A tryptophan, flanked by arginines and nonpolar side chains, marks the binding site on this target, a helix-turn-helix domain-containing protein from Burkholderia. The design is a 72-residue minibinder. Every structure and binding effect here is computed, not measured.

Target sequence: MNLIETAVAHAGGLTQFTKALNERISRPLTYQAVKKWIERGRLPRTEWTGETHYADAIENLTGGRVLRADLMRIDVSAANATEGGSLK

Starting binder: SFPKKPGESADDFIIRILDAFFDGKLTRADIRAAARFIRRVIREKEEKGIKGKLSVENIEFIAANLEEALAS

Co-folded model of the target and the binder:
């Protein structure tokens, strides 16, 4: 279960999460957008460009159970393993 | 390697870096080079007042995230 799914479960489901999130952001979004985040396991590109602040809102609405820093982490282990994938 | 294309703007290249990063297509060496490039673009934008699709604030955030990924 990814961190976005964890935050959704904490809020009591997709509709309740979307409502709580929309209370904390300037432009409301639909639960379909949140479903896409769950499917991808990450927030949209706009979060990394600084155009949106969903990670802060999620940390806030979960009372710190899901942290911004963790939501923004992208694992490079697969790329590193490929690069250093000699027979060890 | 992940080179900038001829005639590609710095901002368009940064966006393409992000897409490749999300897709797991960048090696750690690529990520390191990308972060260093973005830091150069930040200095250039600040020194020369250059504007584009991405503000200094936006690309600084991107650079910090790439650097954090290298630390993990």
């Amino acid at each position: 279960m990814n961190l976005i799914e964890t935050a959704v479960a904490h809020a009591g489901g997709l509709t309740q999460f979307t409502k709580a999130l929309n209370e904390r952001i300037s432009r409301p979004l639909t639960y379909q957008a949140v479903k896409k985040w769950i499917e991808r396991g990450r927030l949209p590109r706009t979060e990394w460009t600084g155009e949106t602040h969903y990670a802060d809102a999620i940390e806030n609405l979960t009372g710190g159970r899901v942290l911004r820093a963790d939501l923004m982490r992208i694992d490079v282990s697969a790329a590193n393993a490929t690069e250093g994938g000699s027979l060890k | 390697s992940f080179p900038k294309k001829p005639g590609e703007s710095a901002d368009d290249f940064i966006i393409r870096i992000l897409d490749a990063f999300f897709d797991g297509k960048l090696t750690r060496a690529d990520i390191r080079a990308a972060a260093r490039f973005i830091r150069r673009v930040i200095r250039e934008k600040e020194e020369k007042g250059i504007k584009g699709k991405l503000s200094v604030e936006n690309i600084e955030f991107i650079a910090a995230n790439l650097e954090e990924a290298l630390a993990s």

That tryptophan, Trp48, initially meets the binder's Leu18 and Phe22 from helix 1, and Phe61 and Ile62 from helix 3. Each step changes binder residues in the parent, the best design so far.

Step 1 is Phe22Asp, and the predicted hold on the target is looser. Phe22 lies against the target's Arg42, Arg45, Trp48 and Ile74, whereas the variant cannot be placed reliably. Despite the nearby arginines, a short, charged side chain probably cannot replace that broad packing.

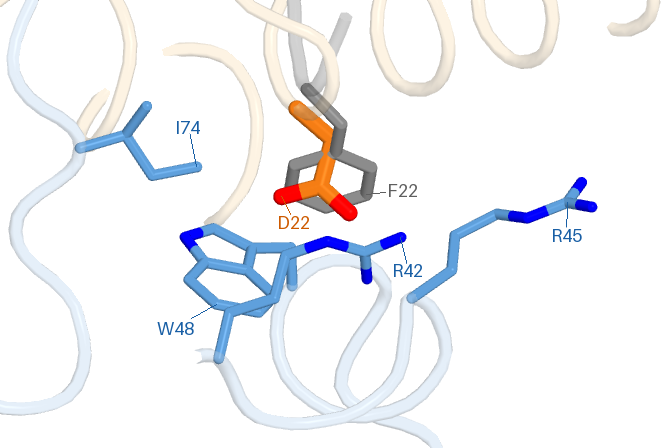
Phe22Asp overlaid on the parent's pose, with the old side chain gray, the new one orange, and target Arg42, Arg45, Trp48 and Ile74 blue. Dashes in these pictures mark polar contacts in a single prediction; the text counts only contacts that most of the models share.

In step 2, Leu18Glu is predicted to make binding weaker. Leu18 rests on the target's Trp48, and with glutamate no convincing complex emerges. Burying a charge against the indole ring is likely costly.

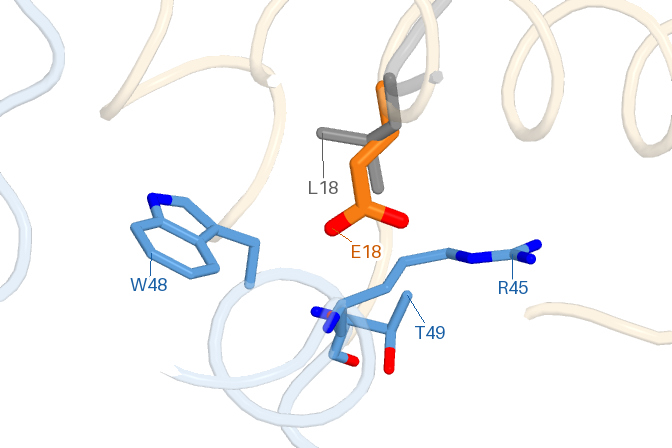
Leu18Glu overlaid on the parent's pose, beside target Arg45, Trp48 and Thr49.

Next to the parent, the Ala10Asp variant of step 3 is expected to bind better, and it is carried forward. Neither residue at this helix 1 position keeps contact with the target, so the cause is unclear. The binder does shift: its Glu57 gains a salt bridge to Arg68, Asn58 meets Trp48, and Asn65 hydrogen-bonds to the Met72 backbone.

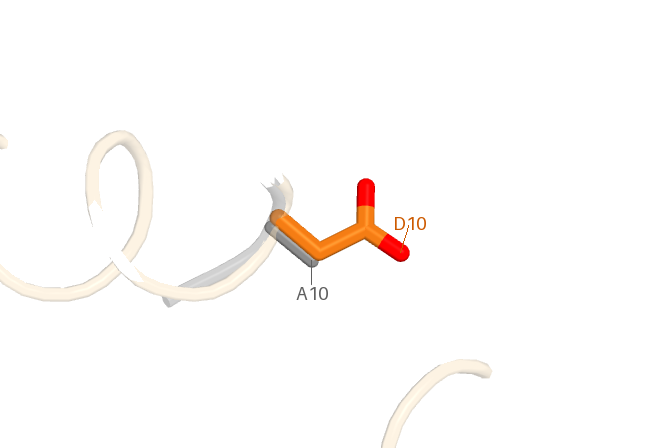
Ala10Asp, with the old binder overlaid on the new pose and no target residue close enough to draw.

Step 4 is Ile15Thr/Thr27Ser, and the modelled hold is tighter, so both changes stay. In helix 1, Ile15 only grazes the target's Arg45 and Thr49, and threonine makes no lasting contact. Loop position 27 has none before or after. The contacts do not explain the gain, and neither change can be credited alone.

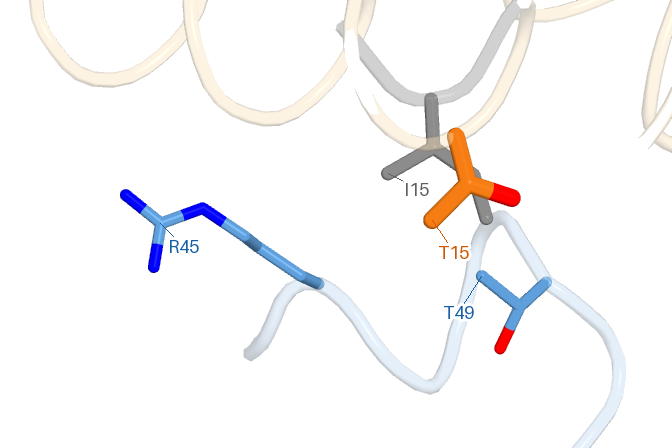
Ile15Thr beside target Arg45 and Thr49.

On the prediction for step 5, Phe61Gln would make binding much stronger, and this variant becomes the parent. The phenylalanine lies against the target's Arg68 and Met72. Glutamine still touches Met72 and also hydrogen-bonds to its backbone, which suggests that an amide suits this partly polar spot. As the binder shifts, its Asn58 meets Thr49, its Asn65 trades a hydrogen bond to the Ile74 backbone for one to Trp48, and its Glu57 loses the bridge to Arg68.

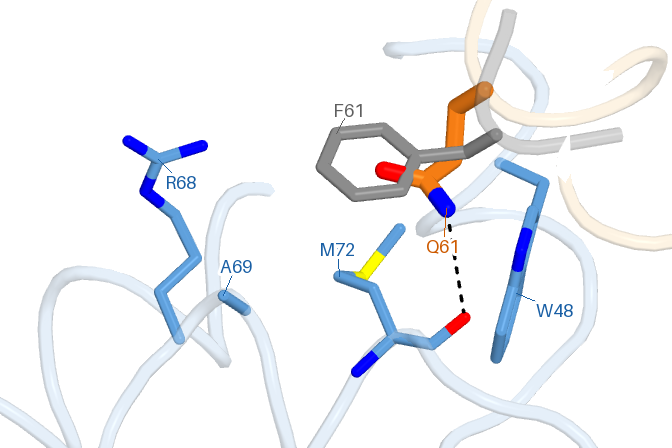
Phe61Gln among target Trp48, Arg68, Ala69 and Met72.

Compared with the parent, Leu54Ala/Ile62Val in step 6 is predicted to bind far worse. Loop residue Leu54 covers the target's Thr49 and Ile62 touches Trp48; with both shortened, the binder finds no dependable placement. Lost nonpolar contact is a plausible cause, though the two effects cannot be separated.

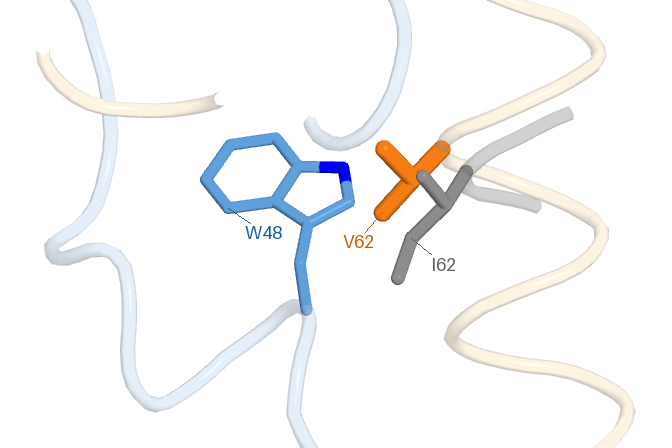
Ile62Val beside target Trp48.

Step 7 is Asn65Ile, and the computed hold is looser. From helix 3, Asn65 hydrogen-bonds to the target's Trp48 and the Met72 backbone while leaning on Ile74. Isoleucine touches Trp48 and Ile74 but forms neither bond, which probably accounts for some of the loss. The binder also moves, bringing its Glu68 onto Arg73 and taking Phe22 off Ile74.

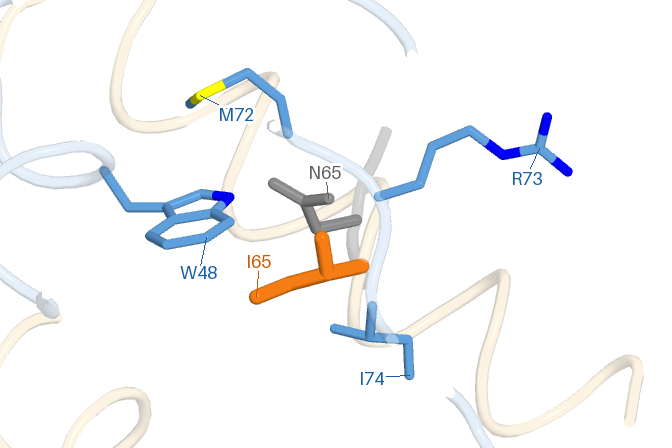
Asn65Ile among target Trp48, Met72, Arg73 and Ile74.

In step 8, Phe22Val/Asn65Val is expected to make binding much weaker. Val22 keeps the target's Arg42 and Trp48 but loses Arg45 and Ile74, while Val65 touches only Trp48, without hydrogen bonds. In the shifted complex, binder residues Leu54, Gln61 and Ile62 also lose packing. New contacts, including a salt bridge from binder Asp23 to Arg42, apparently do not compensate.

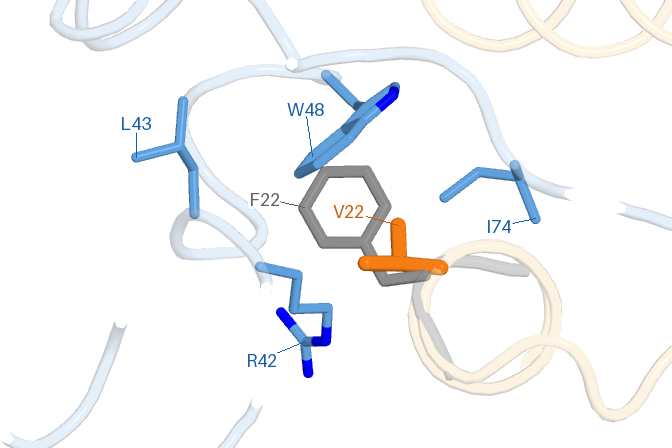
Phe22Val, with the old binder overlaid on the new pose, near target Arg42, Leu43, Trp48 and Ile74.

Against the parent, the Phe21Gln/Ile62Arg variant of step 9 is modelled to bind far worse. Phe21 in helix 1 contacts the target's Ile74, and Ile62 contacts Trp48, but the variant yields no trustworthy arrangement. Either polar replacement, or both, may spoil this nonpolar packing.

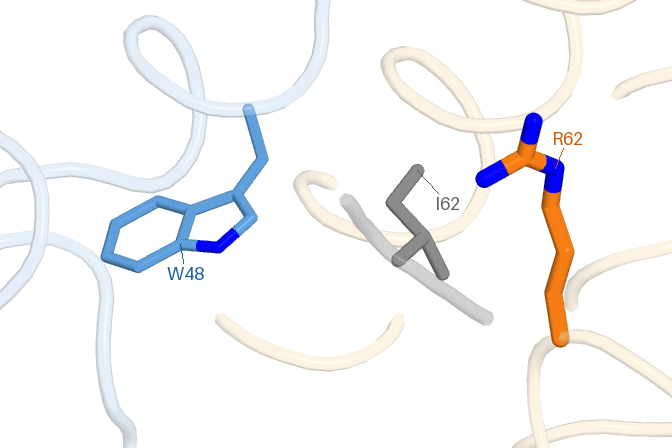
Ile62Arg overlaid on the parent's pose, beside target Trp48.

Step 10 is Asp23Pro, and the predicted hold is much looser. Asp23 has no consistent target contact in the parent, yet proline leaves the binding mode uncertain. Lacking a backbone amide hydrogen, proline may distort helix 1 right beside the binder's Phe21 and Phe22.

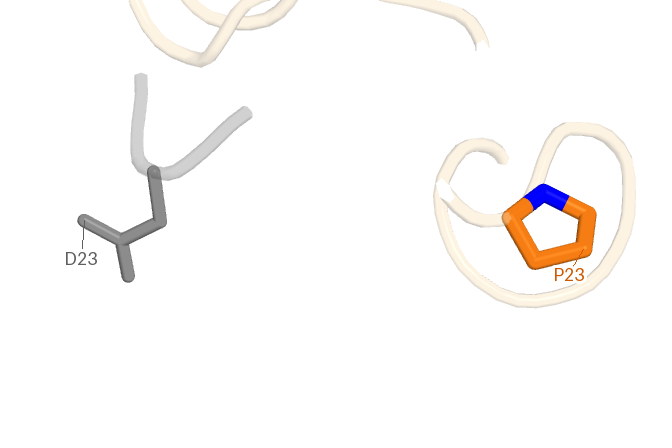
Asp23Pro overlaid on the parent's pose, with no target residue close enough to draw.

On the prediction for step 11, Asn65Ser would make binding much weaker. Serine preserves the hydrogen bonds to the target's Trp48 and the Met72 backbone but no longer reaches Ile74. Taken with Asn65Ile, this suggests that the position needs hydrogen bonding and packing together, although one lost contact hardly explains so large a drop.

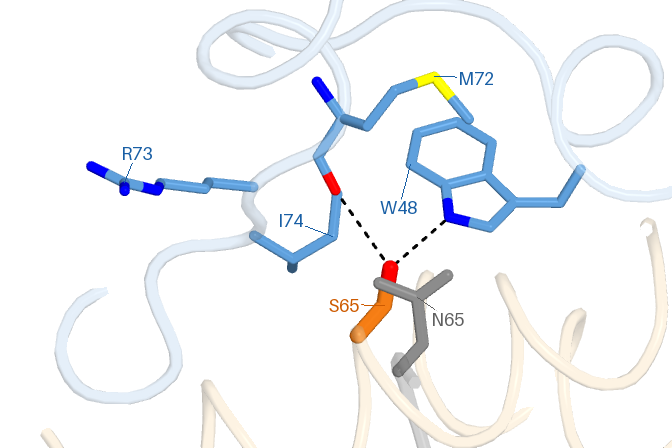
Asn65Ser among target Trp48, Met72, Arg73 and Ile74.

Next to the parent, Phe22Met in step 12 is computed to bind better, and it is kept. Methionine retains the packing against the target's Arg42, Arg45, Trp48 and Ile74, and its backbone gains a hydrogen bond to Arg42. A flexible nonpolar chain may settle here more easily than a rigid ring. With the accompanying shift, binder Asn65 exchanges its hydrogen bond to Trp48 for one to the Ile74 backbone.

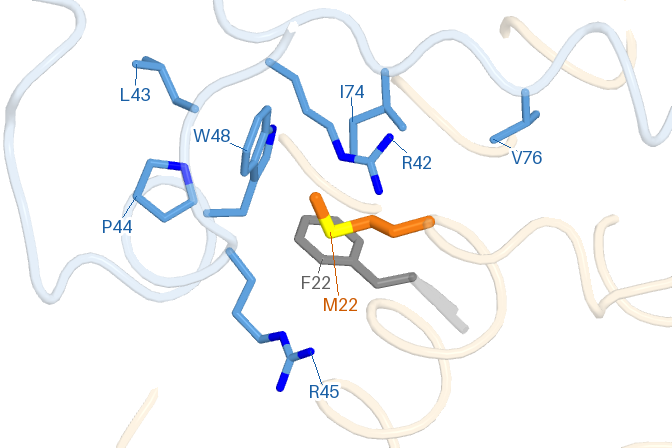
Phe22Met among target Arg42, Leu43, Pro44, Arg45, Trp48, Ile74 and Val76.

Step 13 is Glu68Val, and the modelled hold is about the same, so the parent stays. Glu68 in helix 3 forms a salt bridge with the target's Arg73, which valine merely brushes. The bridge seems to add little, as is common when water competes for surface charges.

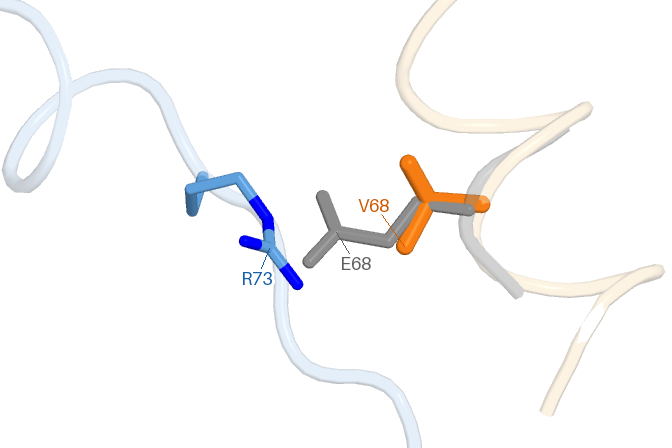
Glu68Val beside target Arg73.

In step 14, Met22His/Leu54Tyr is predicted to make binding much weaker. Histidine adds hydrogen bonds to the target's Arg40 and the Leu43 backbone but gives up methionine's contact with Ile74. Tyrosine scarcely reaches Thr49, where leucine was seated. The binder shifts toward the target's Ser86 and Leu87, while its Leu18 leaves Trp48, Phe21 leaves Val76 and Asn58 leaves Thr49. The lost packing probably outweighs the new bonds, though either change could be responsible.

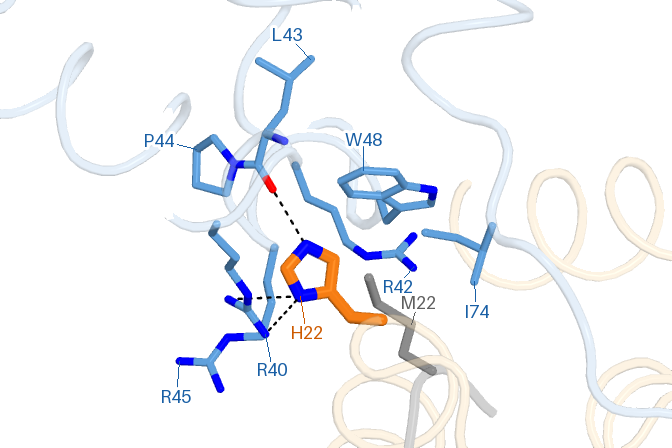
Met22His among target Arg40, Arg42, Leu43, Pro44, Arg45, Trp48 and Ile74.

Compared with the parent, the Glu68Tyr variant of step 15 is expected to bind far worse. The salt bridge gives way to glancing contacts with the target's Ala69 and Arg73, and the binder docks differently. Since valine loses the same bridge without clear cost, the bulky ring is the likelier problem.

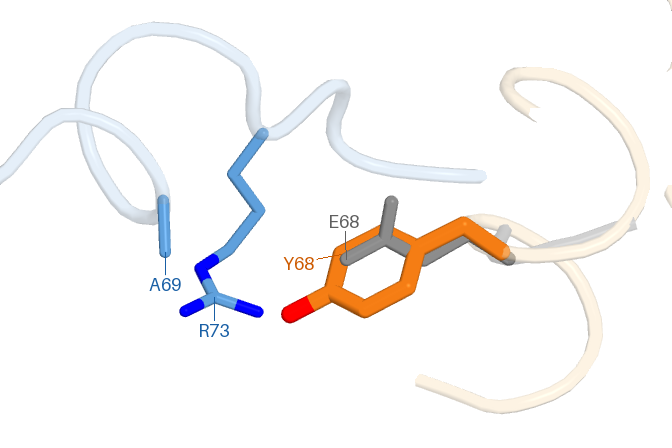
Glu68Tyr, with the old binder overlaid on the new pose, near target Ala69 and Arg73.

Step 16 is Glu68Asp, and the computed hold is neither clearly tighter nor looser, so Glu68 remains. The shorter aspartate keeps the charge but makes no stable contact with the target, again suggesting that the bridge to Arg73 is dispensable.

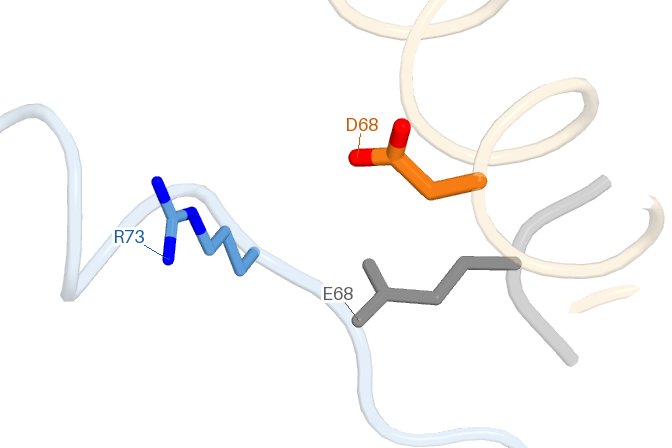
Glu68Asp beside target Arg73.

The best design overall carries Ala10Asp/Ile15Thr/Phe22Met/Thr27Ser/Phe61Gln. It is predicted to bind far better than the starting binder, with a confidently modelled interface.

Final binder: SFPKKPGESDDDFITRILDAFMDGKLSRADIRAAARFIRRVIREKEEKGIKGKLSVENIEQIAANLEEALAS

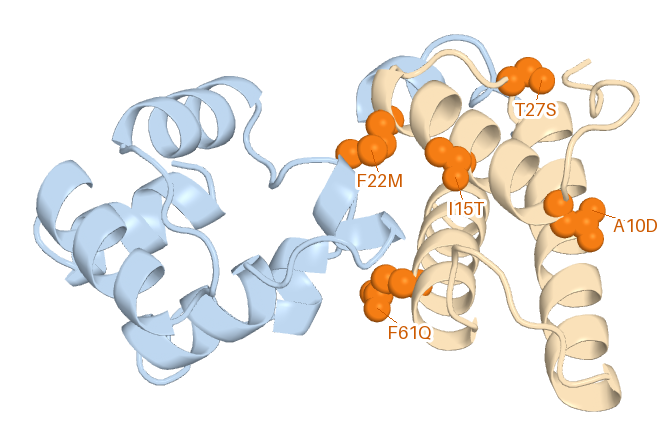
The whole final complex, with the target pale blue, the binder pale orange, and side chains that differ from the start as orange spheres.

The predictions favor a binder that covers the target's Trp48, Ile74 and Val76 with nonpolar side chains: Leu18, Phe21 and a large one at position 22, where methionine does better than phenylalanine. On helix 3 they favor amides, with Gln61 against Trp48 and Met72, and Asn65 both packing on Ile74 and hydrogen-bonding to the target's backbone. The binder's Leu54 and Ile62 look worth keeping, although they, like Phe21, are changed only in pairs.

Around this core, the binder's Asp19, Asp23, Glu57 and Glu68 pair with the target's Arg45, Arg40, Arg68 and Arg73, respectively, though valine or aspartate serves about as well at 68. The predictions disfavor acidic residues at 18 and 22, proline at 23, isoleucine or serine at 65, and tyrosine at 68.